# A nanobody against a peptidase M4 C-terminal domain-containing protein

The target was a peptidase M4 C-terminal domain-containing protein from Paramoeba aestuarina.

Target sequence: MRGTADNGGVHENSGIANLAYVLTVQGGVQPQLKSDEYVIPVGVTMSQQIYYLGFTHYLGHTSDFVDARVATVQAANTLYPDNYQVVDSTGNAWTAVGVVENN

Starting nanobody, numbered sequentially rather than by an antibody scheme: QVQLQESGGGLVQAGGSLRLSCAASGSIPSRYQRTWYRQAPGKQREWVATMRSDGGTNYASSVEGRFTLSRDNAKNTVYLQMNSLKPEDTAVYYCNLVNVRGNYWGQGTQVTVSS

Predicted starting complex, target first:
Amino acid sequence: MRGTADNGGVHENSGIANLAYVLTVQGGVQPQLKSDEYVIPVGVTMSQQIYYLGFTHYLGHTSDFVDARVATVQAANTLYPDNYQVVDSTGNAWTAVGVVENN
Amino acid sequence: QVQLQESGGGLVQAGGSLRLSCAASGSIPSRYQRTWYRQAPGKQREWVATMRSDGGTNYASSVEGRFTLSRDNAKNTVYLQMNSLKPEDTAVYYCNLVNVRGNYWGQGTQVTVSS
């Protein structure tokens, strides 16, 4: 089990975001748990669009994984406003990989 | 939880201005995005502008140069100053807040721009 796999501890840039993306696409739980959060799958088509928009439009110059979580949820709101499950799954994937608010 | 209340909508002639307010109450974590969306009759809801918690802003191309976000942190309020309004800006404007705890919406405020 990783100690701080989110925005606080070790070097976790693209690896943590990639895990959140994979969970958004495929669903399930993260095997090395920060959380028991089950993610209902979104699928590749919507997940790709969400992450592309989130990272290109809603992230700032110097951003961490908490910022990335908020940006991708915002992108899901923008792209799929009537699909509440897609928005929830996007956020839940970040919870599942340990990106939550705590300093 | 977070509750959002929009205000400042109304009827205005083309070329006029309005300022929308979105007051947030409740416990607000330090990382968030505050966003305005709008929805005109018969159209999909569209993104208008976003302010990040660090103060950075992004605007849809259709409103850039005419609309400006600002905030008052003491009142937990974000403002959308809308200048040079056009009939195609007519819509219900919704404010939105996203943080790690949730995704929160206001009830919307009507903006009507007459020619």

Nothing was tested at the bench; all structures and effects on binding were a model's predictions.

## CDR2 and the face of the target helix

The first mutant carried R52Q in the binder's CDR2, where the arginine had packed against target L59. Its predicted grip on the target was far looser than that of the starting design, which remained the running best. No reliable binding geometry emerged. Glutamine is shorter than arginine and uncharged, so either reach or charge may have mattered.

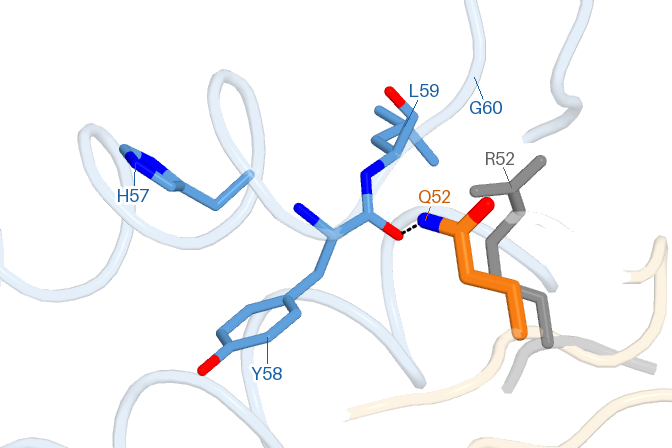
Binder mutation R52Q beside target H57, Y58, L59 and G60, with the old side chain gray, the new one orange and the target's residues blue. Throughout, dashed lines are the polar contacts of just the one model drawn; the text counts only contacts that most of the models share.

The mutation V98N replaced a CDR3 valine that had rested on V70 and V73, a turn apart on a target helix. It rendered the binder much less sticky toward the target in the prediction, and was dropped. The mutant could not be placed with confidence. An amide pressed against two valines gives up water without finding a hydrogen-bond partner, which probably made it a poor match.

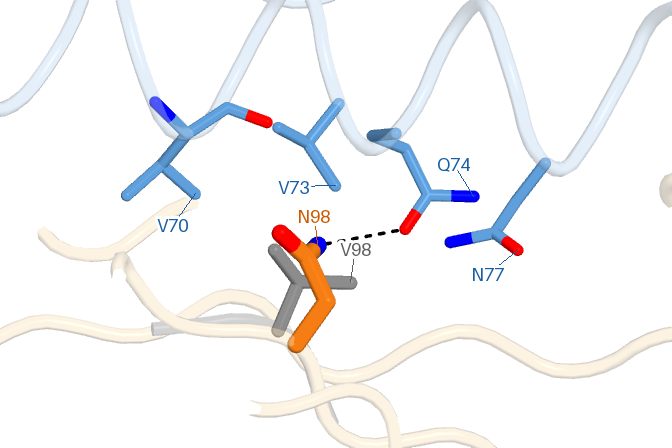
Binder mutation V98N near target V70, V73, Q74 and N77.

R31Y+V100A altered two binder loops. In CDR1, R31 had formed salt bridges with target D64 and D67 and packed on V66; in CDR3, V100 had touched target R69 and E101, with a backbone hydrogen bond to R69. Were the binder to take on the pair, the expected result would be a large loss of binding, so the starting design stayed. The model found no convincing complex. Removing a positive charge from between two aspartates was a plausible cause, although the two mutations could not be judged separately.

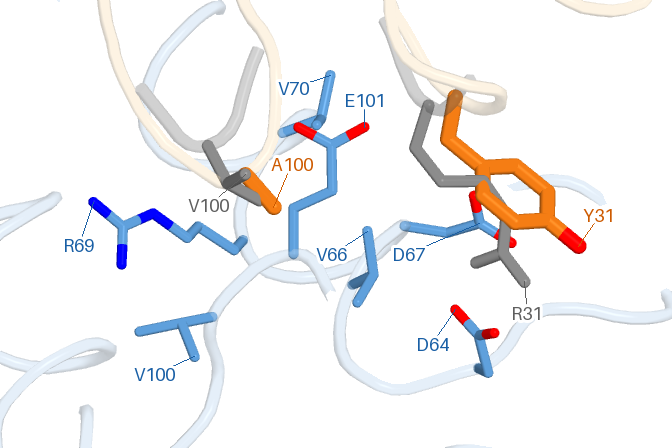
Binder mutations R31Y+V100A with target D64, V66, D67, R69 and E101.

## The loops around target E101 and the helix

P29G removed a CDR1 proline that had leaned on target E101. Put simply, it was predicted to make the binder stick more tightly, and the mutant became the running best. G29 made no lasting contact, while the binder's framework residue W47 gained packing on target H57. Trading the most constrained residue for the most flexible may have let the loop, and the binder with it, settle more comfortably.

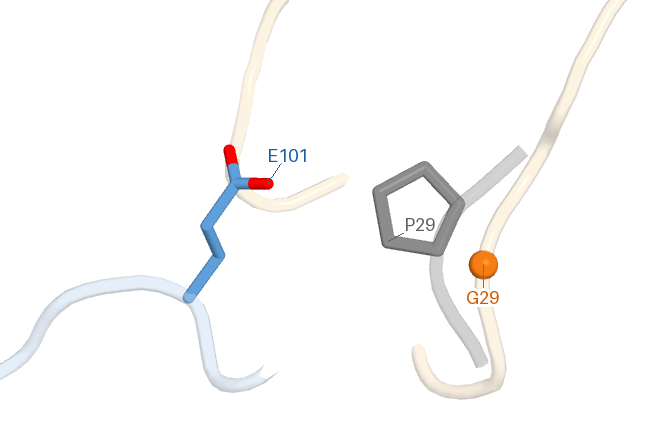
Binder mutation P29G beside target E101.

V100F put an aromatic ring in place of the binder valine, which now packed on R69, E101 and the target's own V100, and still bonded to R69 through its backbone. The mutant was discarded, with a prediction of far worse binding. Its position on the target was left uncertain. The ring may have been too bulky for a spot where the binder's main chain came so close to the target.

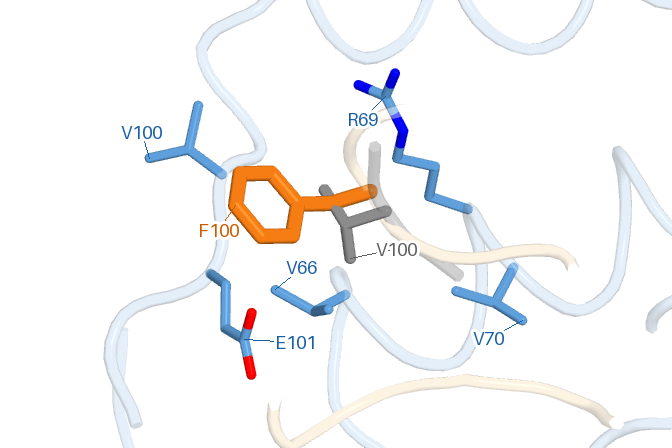
Binder mutation V100F among target V66, R69, V70, V100 and E101.

Y32L+N103H exchanged a CDR1 tyrosine that had only grazed target V70 and a CDR3 asparagine that had hydrogen-bonded to target N77. The computed grip was much looser, and the running best stood. No dependable pose was found. Histidine may have fitted poorly beside N77, or the tyrosine may have been supporting the binder's own loops; the pair did not distinguish these possibilities.

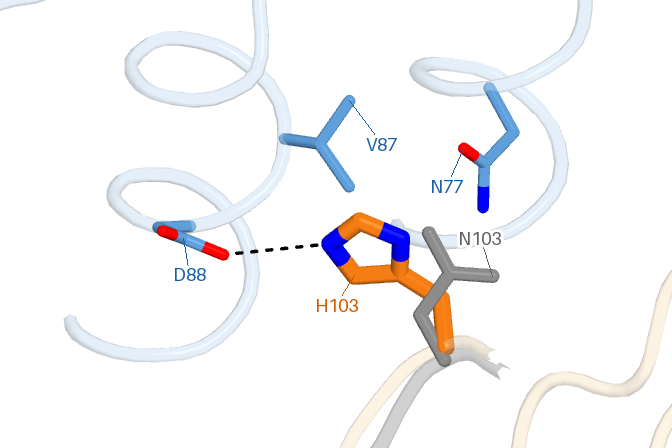
Binder mutation N103H near target N77, V87 and D88.

## Side chains facing target L59, V70 and E101

R52G removed the side chain of the CDR2 arginine, which in the running best only brushed target Y58, L59 and G60. The mutation rendered the modelled binder far less sticky and was not kept. As with glutamine, no credible complex resulted. Such light contacts did not explain two large losses, and the arginine may instead have contributed through its charge or by shaping the binder.

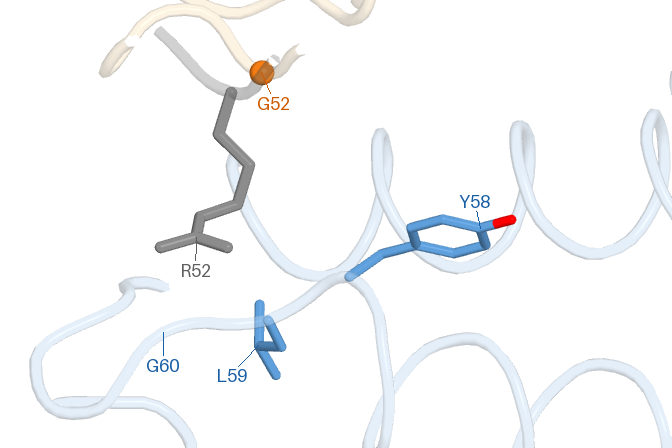
Binder mutation R52G beside target Y58, L59 and G60.

V98Y placed a large aromatic residue where the binder's valine had packed on target V70 and V73. Were the binder to adopt it, the predicted result would be a severe loss of binding, so the valine was retained. The model could not settle on a pose. Tyrosine offers plenty of nonpolar surface, but there was probably too little room for it against the helix.

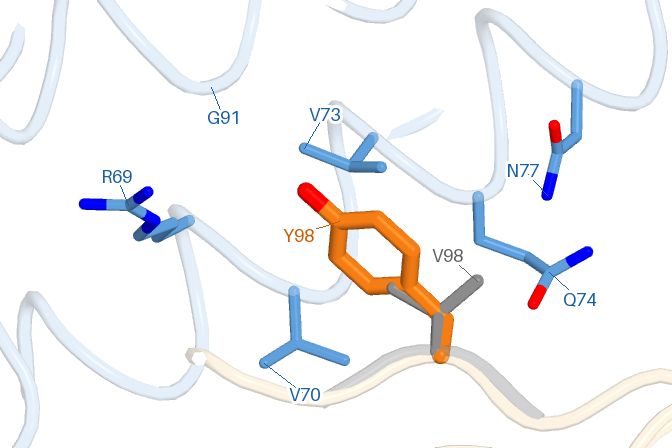
Binder mutation V98Y, laid onto the earlier design's pose, with target R69, V70, V73, Q74 and N77.

R101M took the charge from a CDR3 residue that had formed a salt bridge with target E101. In short, the mutant was expected to stick about as before, and the running best was unchanged. Methionine made only glancing contact with the glutamate. The salt bridge was apparently worth little, as is common where water competes for both charges.

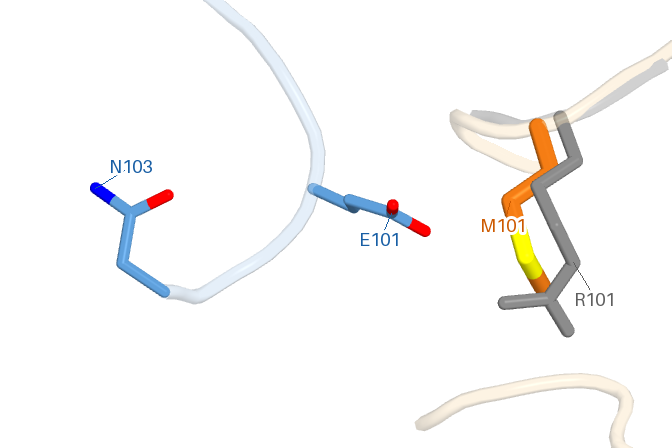
Binder mutation R101M near target E101 and N103.

## The surface around target Y58, R69 and Q74

Q33H changed a CDR1 glutamine that had hydrogen-bonded to the backbone of target Y58 and packed on V70 and Q74. This mutant was a keeper, predicted to bind better, and became the running best. Histidine preserved those contacts and added packing on target Y58 and A71. Elsewhere, binder T50 lost its contact with Y58 and binder N96 its hydrogen bond to Q74. A flat ring that could both fill the space and hydrogen-bond seemed to outweigh those losses.

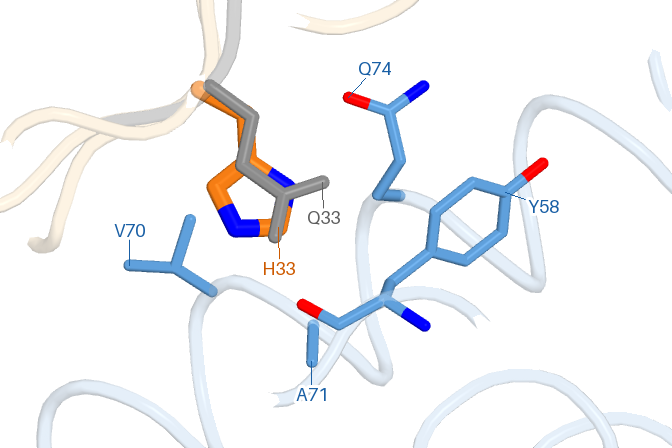
Binder mutation Q33H among target Y58, V70, A71 and Q74.

D54S+V100A combined a change at a CDR2 aspartate, which had no persistent target contact, with a trimming of the binder valine that touched target R69, V100 and E101. The predicted grip was far looser, and the pair was set aside. S54 likewise stayed clear of the target, while A100 kept the backbone bond to R69 and the packing on E101 but lost the other packing. These modest differences did not account for so large a drop, and an indirect role for binder D54 remained possible.

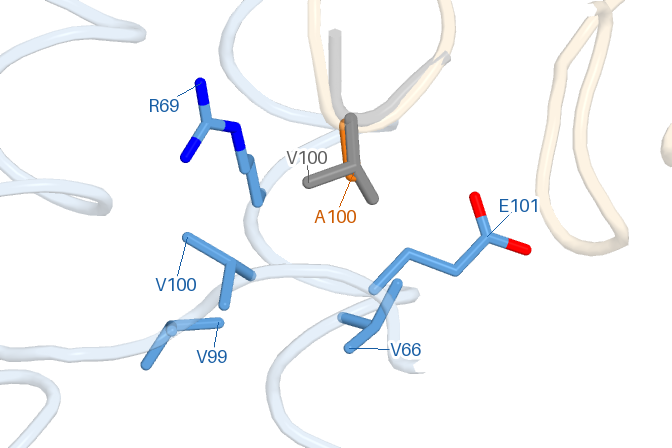
Binder mutation V100A with target V66, R69, V99, V100 and E101.

H33N+N99D replaced the binder histidine lying against target Y58, V70, A71 and Q74, along with a CDR3 asparagine that scarcely reached V70. The pair rendered the binder neither more nor less sticky in the model and was not adopted. N33 lost contact with Y58 and A71 but packed on V70 and Q74 and hydrogen-bonded to Q74; D99 remained marginal. The binder's T50 and N96 recovered their contacts with Y58 and Q74, respectively, which may have compensated for the missing ring.

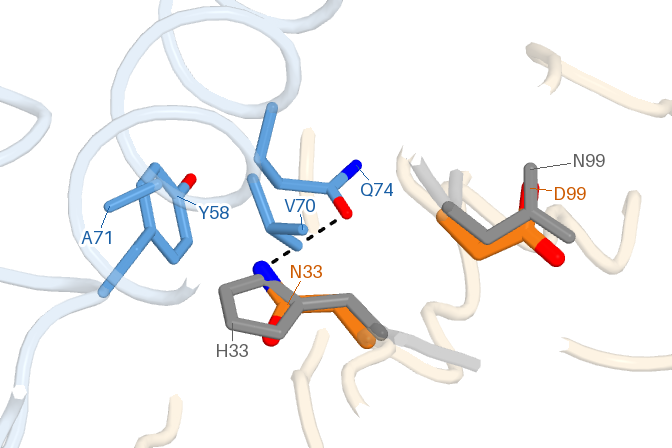
Binder mutations H33N+N99D with target Y58, V70, A71 and Q74.

V98R brought a long, charged side chain to the binder position that sat on target V70 and V73. Were the binder to carry it, binding would be expected to fall sharply, and the running best again held. No trustworthy arrangement was obtained. With asparagine, tyrosine and arginine all faring badly, this patch appeared to need a side chain that was both compact and nonpolar.

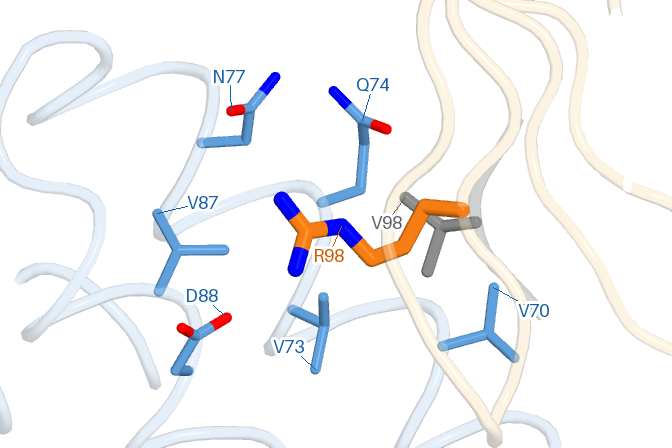
Binder mutation V98R near target V70, V73, Q74, N77 and D88.

N99D+V100A changed neighbors in CDR3: the asparagine that skimmed target V70 and the valine that met target R69, V100 and E101. Put simply, the pair was predicted to make the binder stick more tightly, and it was carried forward as the running best. D99 still hardly touched V70, and A100 kept its backbone bond to R69 and its packing on E101. Binder R31 gained packing on target D67, and binder R101 on target E101. A smaller side chain beside a new negative charge may have seated the loop better near target R69. Neither mutation was tried alone, however, and each had appeared in other pairs without a gain.

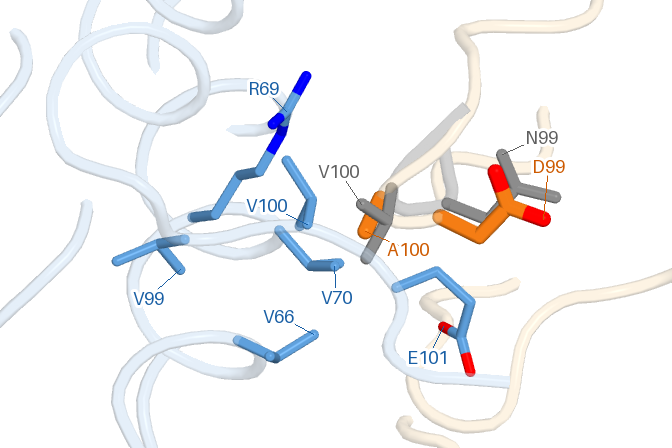
Binder mutations N99D+V100A with target V66, R69, V70, V100 and E101.

## Polar contacts from target H57 to N77 and E101

N58H+N103P replaced two hydrogen-bonding binder asparagines, N58 in CDR2 reaching the backbone of target H57 and N103 in CDR3 reaching target N77. The mutant was dropped, being predicted to bind far worse. It had no well-defined pose. Both bonds were put at risk, and proline may also have distorted the base of CDR3, but the blame could not be divided.

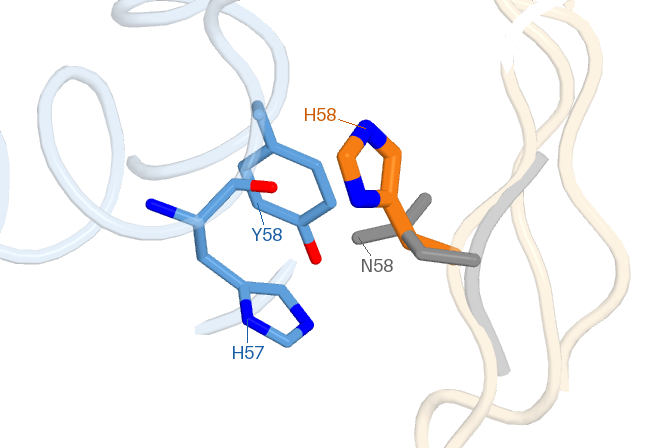
Binder mutation N58H beside target H57 and Y58.

H33V+A100T introduced two branched side chains. Binder H33 had packed on target Y58, V70, A71 and Q74 and by now hydrogen-bonded to Q74, while binder A100 had touched target E101 and bonded to R69. The modelled grip was much looser, so both mutations were left behind. V33 retained only packing on V70 and Q74, and binder T50 lost its packing on Q74. T100 kept the bond to R69, added packing on target V66 and R69, and hydrogen-bonded to the side chain and backbone of E101. Those additions may have failed to offset a smaller, wholly nonpolar residue at position 33, though threonine could have carried a cost of its own.

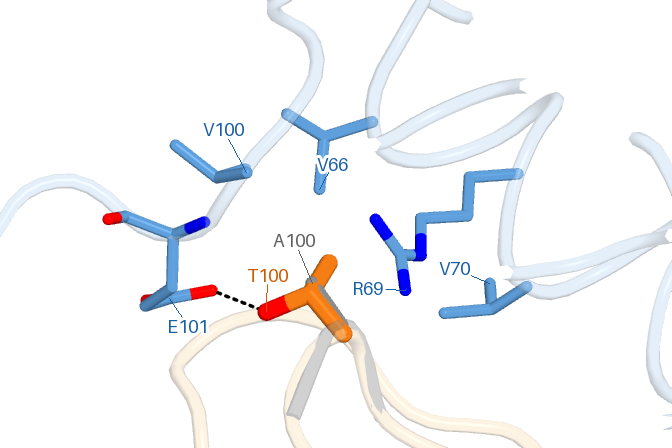
Binder mutation A100T among target V66, R69, V70, V100 and E101.

N103W exchanged the binder asparagine that bonded to target N77 for tryptophan. It left the binder about as sticky as before in the prediction and did not displace the running best. The indole spread over target V73, N77, Y84, V87 and D88, and binder V98 gained packing on Q74. Meanwhile, binder R31 lost its packing on D67, and framework Y37 lost its packing on N77 and a bond to the backbone of Q74. The new surface seemed merely to balance what was surrendered.

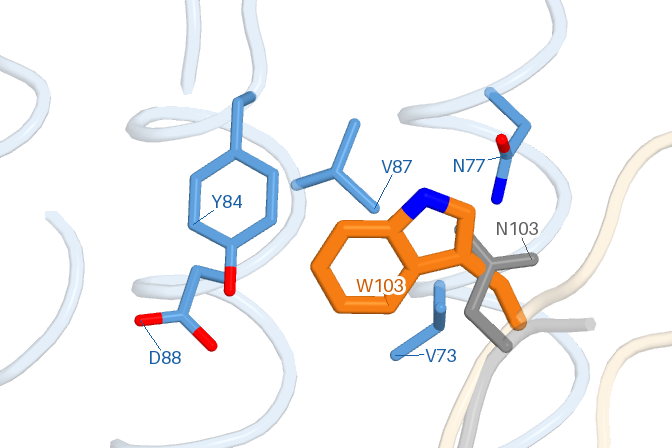
Binder mutation N103W with target V73, N77, Y84, V87 and D88.

R101Q neutralized the binder arginine, which at this stage simply packed against target E101. Were the binder to take it on, the expected result would be essentially no change in binding, and the arginine stayed. Glutamine packed on the same glutamate. As with methionine, the result suggested that a positive charge was dispensable here.

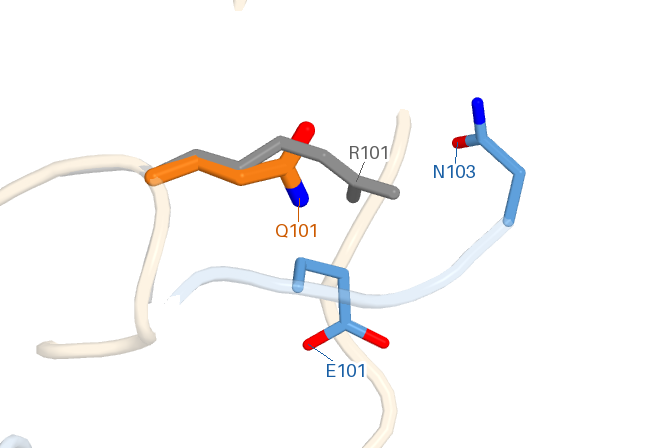
Binder mutation R101Q near target E101 and N103.

## The interface as a whole

The best design overall carried P29G+Q33H+N99D+V100A and was predicted to bind far better than the starting nanobody, with a confidently modelled interface.

Final sequence: QVQLQESGGGLVQAGGSLRLSCAASGSIGSRYHRTWYRQAPGKQREWVATMRSDGGTNYASSVEGRFTLSRDNAKNTVYLQMNSLKPEDTAVYYCNLVDARGNYWGQGTQVTVSS

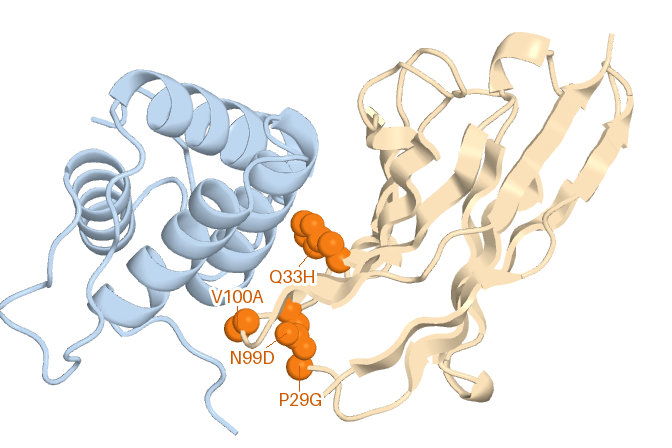
The whole final complex, with the target pale blue, the binder pale orange and the side chains that differ from the start shown as orange spheres.

The predictions favored a binder fitted closely to the target helix running from V66 to T78. Binder position 98 needed a compact hydrophobic residue, valine, over target V70 and V73. Position 33 did well with histidine, which combined packing between target Y58 and Q74 with a hydrogen bond. Binder R31 paired with target D64 and D67, although its value was never isolated. Position 100 offered its backbone to target R69 and did best as alanine alongside D99, while glycine was preferred to proline at position 29.

Around this core, binder Y37, T50 and N96 hydrogen-bonded to target Q74, N77 and T78, and binder W47 and N58 met the H57 and Y58 region; none of these was varied alone. Binder position 101 accepted neutral residues, and position 103 tolerated tryptophan. The predictions argued against polar or bulky side chains at 98, phenylalanine at 100, and replacing R52 despite its slight contacts. They also gave no reason to pursue extra contacts at the expense of the existing fit.